Changing a Nanobody's Binding Loops Against a DUF4440 Domain-Containing Protein

The target is a DUF4440 domain-containing protein from *Microbacterium testaceum*, and the binder is a nanobody; residues are numbered sequentially along each chain as shown.

Target sequence: MDTEAAWAAERALLRPDVRHDETALRTLLAPDFREFGQSGRAYDRNQMIAALLVSPGEDVPIHLSEQTTLPLGPDTVLLTYLLSHDGRLSRRSSVWRCADGEPRLVFHQGTSVGG

Starting nanobody, the first reference: EVQLAESGGGLVEPGGSLRLSCAASGRTDGIFFMGWGRQAPGKQRELVATIDLLGGTEYVDSVKGRFTISRDNAKNTVYLQMNSLKPEDTAVYYCNADEFSRILIDEDSWGQGTQVTVSS

A model of the two together, with the target as the first chain:
Amino acid sequence: MDTEAAWAAERALLRPDVRHDETALRTLLAPDFREFGQSGRAYDRNQMIAALLVSPGEDVPIHLSEQTTLPLGPDTVLLTYLLSHDGRLSRRSSVWRCADGEPRLVFHQGTSVGG
Amino acid sequence: EVQLAESGGGLVEPGGSLRLSCAASGRTDGIFFMGWGRQAPGKQRELVATIDLLGGTEYVDSVKGRFTISRDNAKNTVYLQMNSLKPEDTAVYYCNADEFSRILIDEDSWGQGTQVTVSS
Repeated sequence: MDTEAAWAAERALLRPDVRHDETALRTLLAPDFREFGQSGRAYDRNQMIAALLVSPGEDVPIHLSEQTTLPLGPDTVLLTYLLSHDGRLSRRSSVWRCADGEPRLVFHQGTSVGG
Repeated sequence: EVQLAESGGGLVEPGGSLRLSCAASGRTDGIFFMGWGRQAPGKQRELVATIDLLGGTEYVDSVKGRFTISRDNAKNTVYLQMNSLKPEDTAVYYCNADEFSRILIDEDSWGQGTQVTVSS
């Protein structure tokens, strides 16, 4: 398991150019991808891609801290971190599968801190 | 900020119909989900119907077959057609939009509400 590849892929998904690139998103998100948003709504892969493609492309600084890597199996890793964005904090979790050397995001959830 | 303006509420007899409308304005370039919630007296607000940008819909069981949600993406407007209304549908109906920002952050916005009253 290449955990550095999973972190590189996680950071790529935070880049505005990747988040507005449908081909890149289909490469990085697993076909069975699920996300629970901070509002409590659930997104599948197609819904997440559509939401990202319509979202604003504003260049607002982000900062990751408290990164933790927890192997869950031979080709699966859980990443957790604290995301700071525009004065807002959230705790993030991502499950990546890297079975063929290509990391694929299986699950993501964000939880607001203090809100 | 997203502003949500509801219309179409009113008083109707059981078995009647109403059509609610909600127009979103302001910063609307991030709205993926739109929908309707309702709050009856003494109860918590509940989501009743939702529609996503791709046209996918979900309803609570109590309104399936009676209510139909639709949206006009060009106008950022969502509609709720309510048929076969029952006294149990009496509530303030609130428009809902889920704004999706650039960094995997989604936030709910709610309108001021429109009263729907079903009584003989």

Structures and outcomes alike are computed, not measured: each mutation's effect comes from comparing how a structure prediction model scores the interface with and without it.

What happens when the nanobody takes F33→R + I103→L, one mutation in CDR1 and one in CDR3? This variant scores far below the reference, which stays as it is. In the reference, binder F33 lies against target R41 and Y43, while binder I103 sits on target I62 and H85 and its backbone hydrogen-bonds to R92. The model finds no reliable placement for the variant, so its new contacts can't be read. Replacing an aromatic ring with a charged side chain at 33 is a likely cause, but the pair isn't separated.

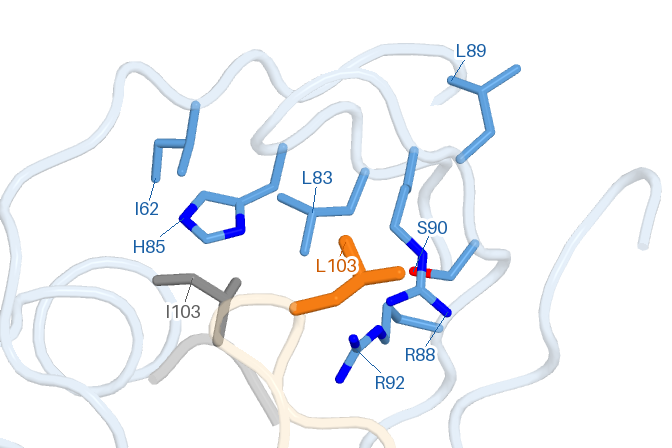
Close-up of I103→L, with the old side chain in gray, the new one in orange and target residues I62, L83, H85, R88, L89, S90 and R92 in blue. In every panel, a dashed line is a polar contact in that particular model; only those that persist from model to model count as bonds in the text.

What does I105→P do, in the middle of CDR3? It gives a better predicted binder, and the variant becomes the reference. Binder I105 packs against target H85; P105 packs against target R88 instead. The wider change is at binder R102, whose salt bridge moves from target E58 to E35, and which gains packing on H108 and a backbone hydrogen bond to R92. Some contacts go too, including a backbone hydrogen bond from L104 to R92. The direct swap looks even, so the gain may lie in R102's new contacts.

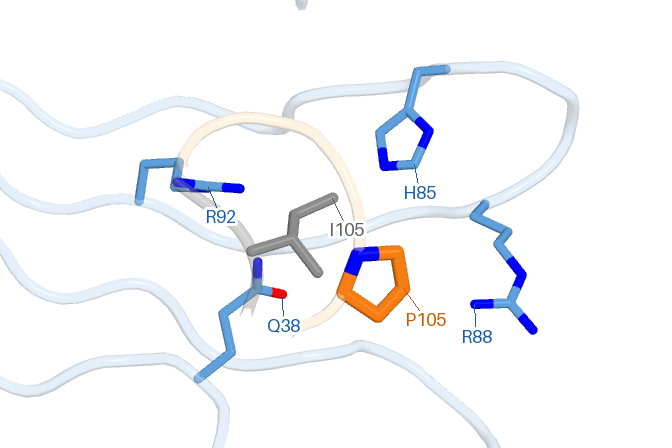
Close-up of I105→P, with target residues Q38, H85, R88 and R92.

How does the new reference respond to F33→E + R102→I, in CDR1 and CDR3? The variant is a far poorer predicted binder, and the reference stands. Before the change, binder F33 covers target R41 and Y43, and binder R102 pairs with E35, touches R19 and H108, and hydrogen-bonds to R92 and H108. No dependable pose emerges for the variant, so nothing can be said about what E33 or I102 touches. The loss of the aromatic ring at 33 probably contributes, though the effect of I102 is unknown.

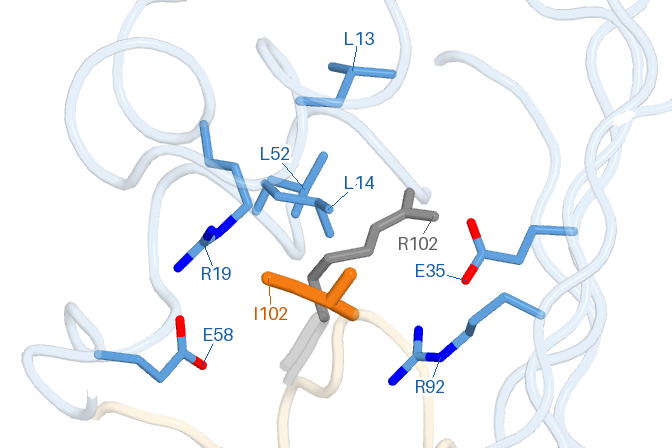
Close-up of R102→I, the variant laid onto the earlier design's pose, with target residues L13, L14, R19, E35, L52, E58 and R92.

Can CDR3 take I103→F + D106→N? This variant scores below the reference, which is kept. At 103 the larger ring holds its ground: F103 still packs on target L14, L83 and H85, adds R19 and I62, and its backbone hydrogen-bonds to R92. At 106 the picture is thinner. The side chain of D106 hydrogen-bonds to the backbone of target Q38 and S39, whereas N106 makes only slight contact with Q38, S39 and Y43. That weakening is the visible loss and may explain the drop.

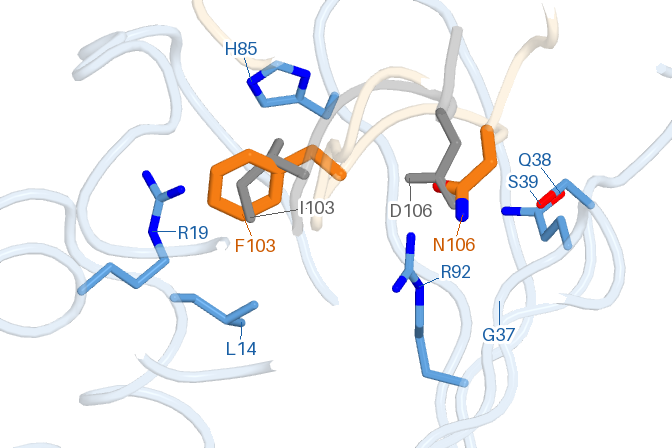
Close-up of I103→F + D106→N, with target residues L14, R19, G37, Q38, S39, H85 and R92.

What follows from F32→H + D52→K, one mutation in CDR1 and the other in CDR2? The result is a far poorer predicted binder, and the reference doesn't change. Binder F32 is packed among target Y43, Q47, A50 and A51, and binder D52 hydrogen-bonds to Q47. The variant has no trustworthy pose, so the fate of these contacts is unknown. A more polar ring at 32 probably suits this largely nonpolar patch less well, but K52 also reverses a charge, and the two can't be told apart.

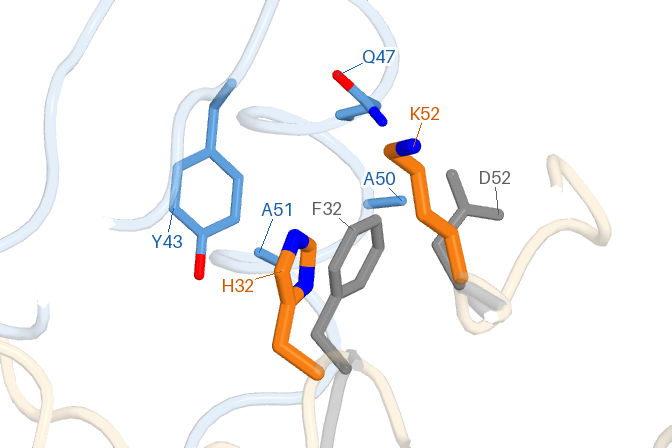
Close-up of F32→H + D52→K, the variant laid onto the earlier design's pose, with target residues Y43, Q47, A50 and A51.

What if CDR3 carries D98→E + L104→R? The variant is a better predicted binder and becomes the reference. E98 does what D98 did, keeping a salt bridge and packing with target R41 and a hydrogen bond to S39. Position 104 changes more: L104 packs on target E58 and H85, while R104 forms a salt bridge with E58, hydrogen-bonds to the backbone of G57 and stays on H85. Opposite charges meeting at E58 plausibly help, although the mutations were made together.

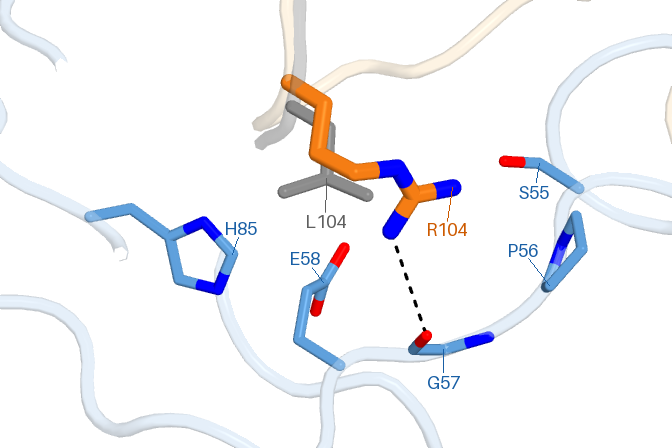
Close-up of L104→R, with target residues S55, P56, G57, E58 and H85.

With E98 in place, what does E98→K do? On its own, this mutation gives a poorer predicted binder, and E98 stays in the reference. Binder E98 has a salt bridge to target R41 and a hydrogen bond to S39; K98 only grazes R41. The likely reason is charge: lysine and arginine are both positive, so an attraction is replaced by a repulsion.

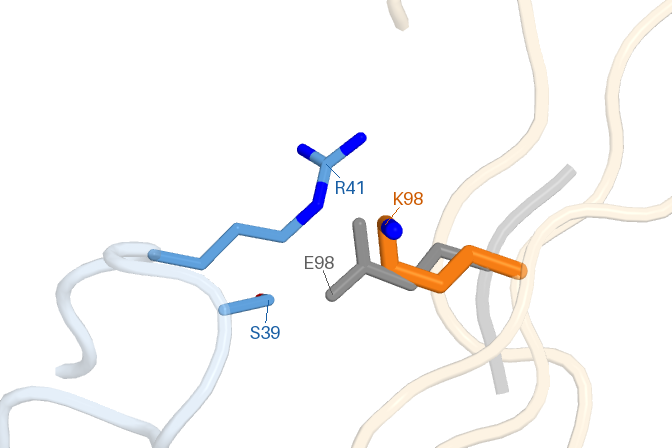
Close-up of E98→K, with target residues S39 and R41.

What is the effect of D52→V, alone in CDR2? The variant scores far below the reference, which remains. Binder D52 hydrogen-bonds to target Q47, and V52 has no steady contact with the target at all. Nearby, binder F32 loses its packing on Q47 and L54 its packing on N46. Valine's side chain can't hydrogen-bond, which probably accounts for much of the fall.

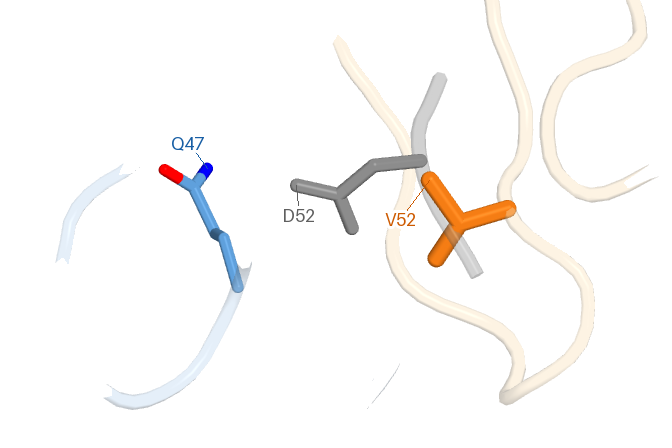
Close-up of D52→V, with target residue Q47.

How does CDR1 tolerate G30→R + F33→L? Poorly: the variant is a far poorer predicted binder, and the reference is retained. The backbone of binder G30 hydrogen-bonds to the backbone of target V54; R30 packs on target P56 instead, and that bond is gone. L33 keeps contact with target R41 but loses Y43. Leucine has no aromatic ring, which may matter here, but either mutation could be responsible.

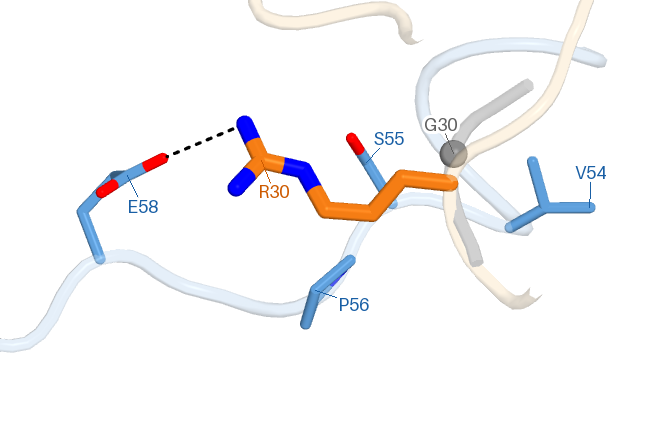
Close-up of G30→R, with target residues V54, S55, P56 and E58.

Is F32→L, a single mutation in CDR1, a closer substitute? Not by this prediction: it scores far below the reference, which is unchanged. Binder F32 touches target Y43, Q47, A50 and A51, while L32 reaches only Y43 and A51. Both side chains are hydrophobic, so the drop probably reflects leucine's smaller size and missing ring.

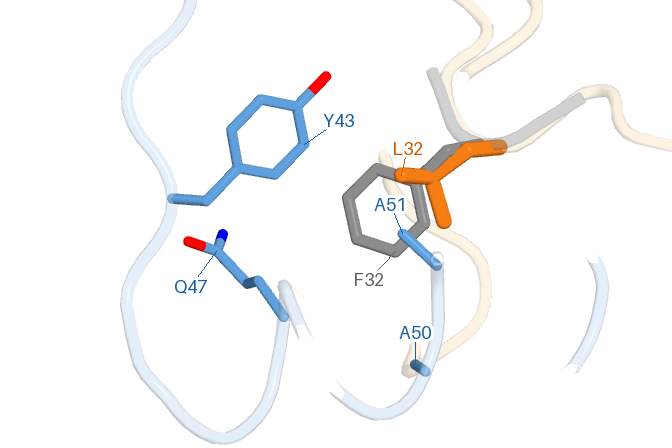
Close-up of F32→L, with target residues Y43, Q47, A50 and A51.

What comes of T50→W + F100→L, in CDR2 and CDR3? A far poorer predicted binder, so the reference holds. T50 makes only slight contact with target R41, and W50 packs on it properly. L100 keeps target Y43, M48 and A51 but gives up L52, along with the backbone hydrogen bond F100 made to S55. Other contacts fall away, among them G30's bond to V54. The smaller side chain at 100 may fill its site less well, but the bulky W50 can't be cleared.

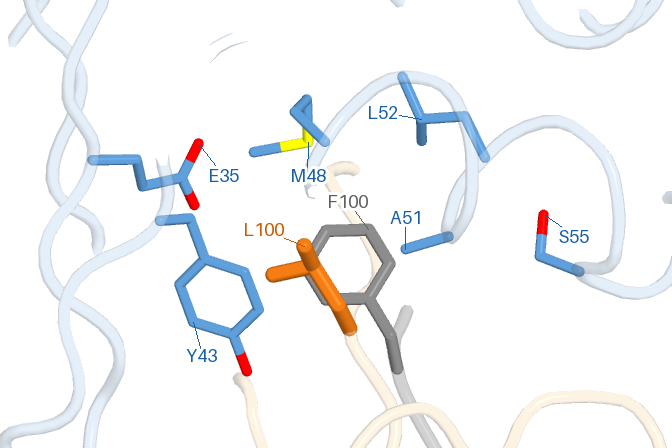
Close-up of F100→L, with target residues E35, Y43, M48, A51, L52 and S55.

What does F33→Y + T50→G change, in CDR1 and CDR2? Almost nothing: the variant scores level with the reference, which is kept. Y33 still packs on target R41, though no longer on Y43, and G50 loses the faint contact T50 had with R41. Tyrosine keeps an aromatic ring at 33, which may be why this pair is tolerated.

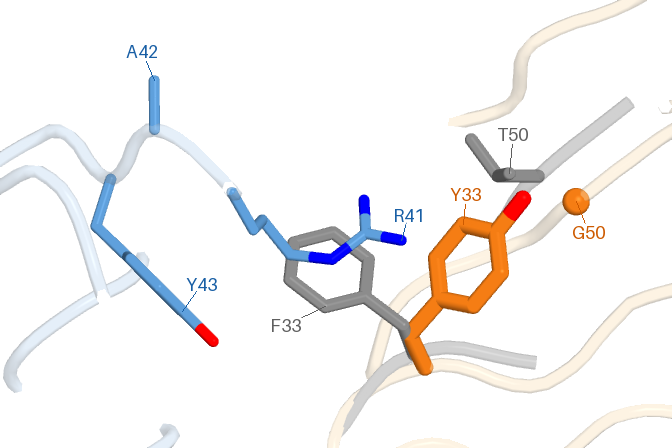
Close-up of F33→Y + T50→G, with target residues R41, A42 and Y43.

And T50→M + D52→N, both in CDR2? This is a poorer predicted binder, and the reference stays. M50 touches target R41 as lightly as T50 did. N52 makes only slight contact with target Q47, where D52 had a hydrogen bond. Losing that bond is the likelier cause, since little else changes, but the pair doesn't prove it.

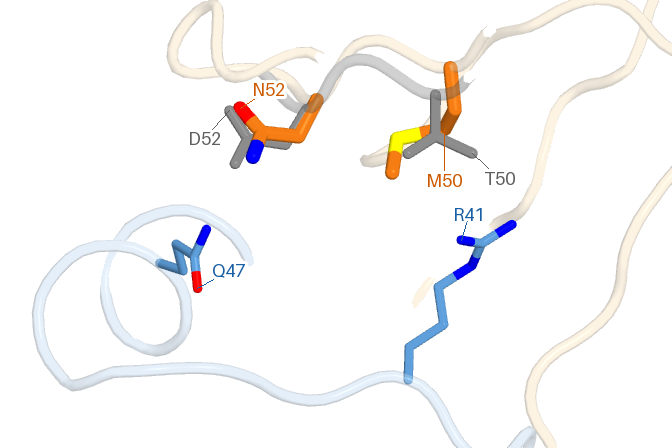
Close-up of T50→M + D52→N, with target residues R41 and Q47.

How does CDR3 fare with E98→S + I103→Q? The variant scores below the reference, which carries on unchanged. S98 barely meets target R41, so the salt bridge and the hydrogen bond to S39 are lost. Q103 keeps target I62 and H85 but not E58 or L83, even as its backbone gains a hydrogen bond to Q38. Removing the negative charge opposite R41 probably costs something; a polar side chain at 103 may add to it.

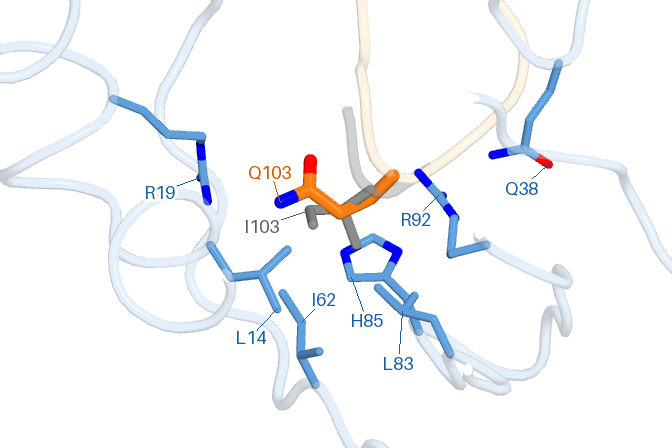
Close-up of I103→Q, with target residues L14, R19, Q38, I62, L83, H85 and R92.

What happens with R102→F + D106→N in CDR3? The variant is a better predicted binder and becomes the reference. R102 has a salt bridge to target E35; F102 gives that up, packs on L14, R19, E35, L52 and H108, and keeps the backbone hydrogen bond to R92. N106 hydrogen-bonds to target Y43, and its backbone to S39. The broader hydrophobic contact at 102 plausibly helps, but N106's share is unknown.

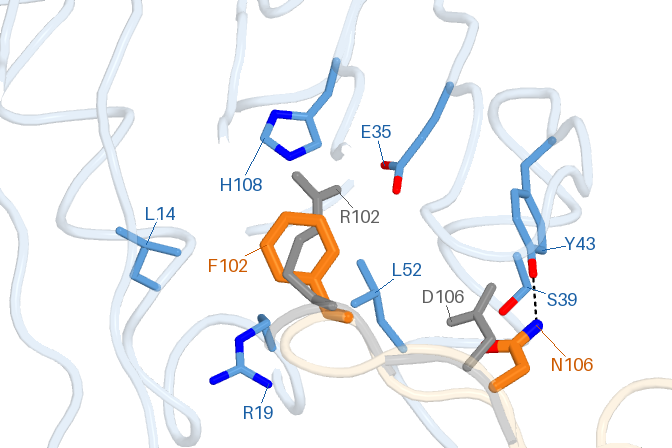
Close-up of R102→F + D106→N, with target residues L14, R19, E35, S39, Y43, L52 and H108.

What if F32→V + F102→R now brings arginine back to 102 while altering CDR1? The variant scores far below the reference, which is kept. V32 touches only target A51, where F32 also covered Y43, Q47 and A50. R102 regains its salt bridge with target E35 but loses L14 and R19. The small side chain at 32 probably accounts for part of the fall; the share due to R102 isn't separable.

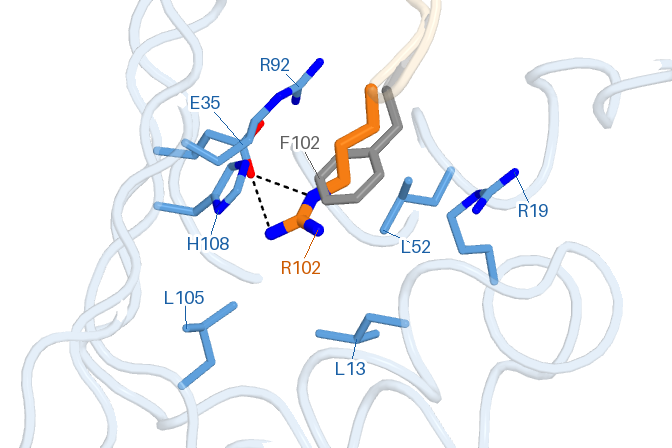
Close-up of F102→R, with target residues L13, R19, E35, L52, R92, L105 and H108.

What does F100→A + P105→T do, again in CDR3? It gives a far poorer predicted binder, so the reference stands. A100 keeps target Y43 and M48 but loses A51, L52 and S55, including the backbone hydrogen bond to S55. T105, by contrast, gains contacts: a backbone hydrogen bond with Q38, another hydrogen bond to S112, and packing on G110 and T111. These don't make up the difference, and the likely reason is how much hydrophobic surface alanine gives up at 100.

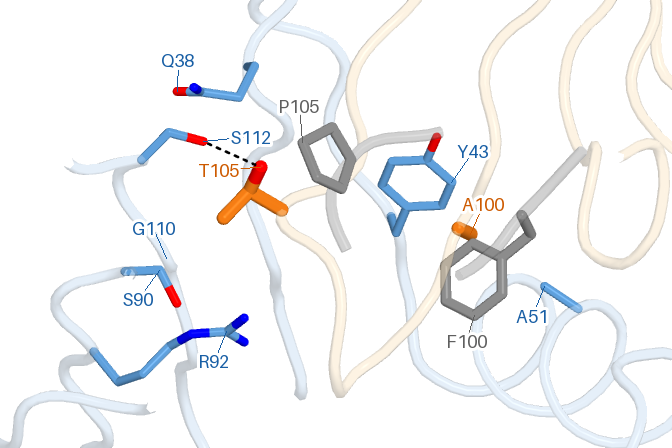
Close-up of F100→A + P105→T, with target residues Q38, Y43, A51, S90, R92, G110 and S112.

The best design overall is therefore the reference carrying D98→E, R102→F, L104→R, I105→P and D106→N, which scores far above the starting nanobody.

Final nanobody: EVQLAESGGGLVEPGGSLRLSCAASGRTDGIFFMGWGRQAPGKQRELVATIDLLGGTEYVDSVKGRFTISRDNAKNTVYLQMNSLKPEDTAVYYCNAEEFSFIRPNEDSWGQGTQVTVSS

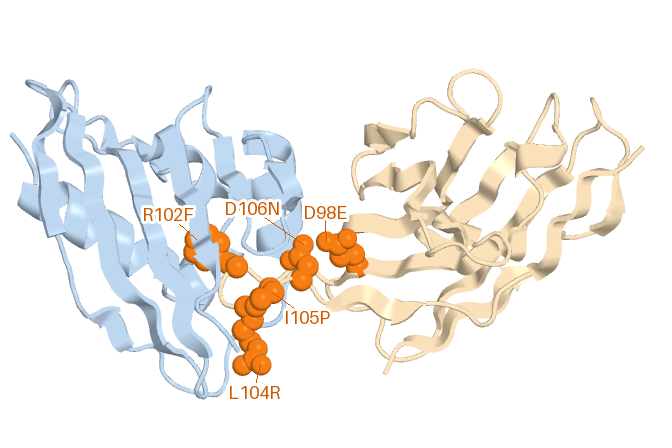
The whole final complex, with the target in pale blue, the binder in pale orange and the side chains that differ from the start as orange spheres.

What do the predictions favor in a binder for this target? First, aromatic side chains in the binder's hydrophobic contacts. F32, against target Y43, Q47, A50 and A51, is the clearest case, since leucine alone is enough for a large predicted loss. F100, against Y43, M48, A51, L52 and S55, looks similar, though its smaller replacements were only tried in pairs. Position 33 seems to need a ring: tyrosine is tolerated, while arginine, glutamate and leucine all appear in far poorer pairs. F102 suits the patch around target L14, L52 and H108, with the caveat that it arrived together with N106.

Second, negative charge in two places. Binder D52 should keep its hydrogen bond to target Q47, and position 98 should stay acidic to pair with target R41; a positive side chain there is best avoided. R104 offers the reverse pairing, with target E58 when introduced and D86 in the final design, but it also lies near the positive R88, and its benefit was never isolated from E98's.

Third, P105 is favored over isoleucine, though its own contacts don't fully show why. Other points remain open. G30's backbone bond to target V54 seems worth keeping, I103 has no proven improvement, and N106 appears in both a poorer and a better pair. Position 50 touches the target too lightly to offer much.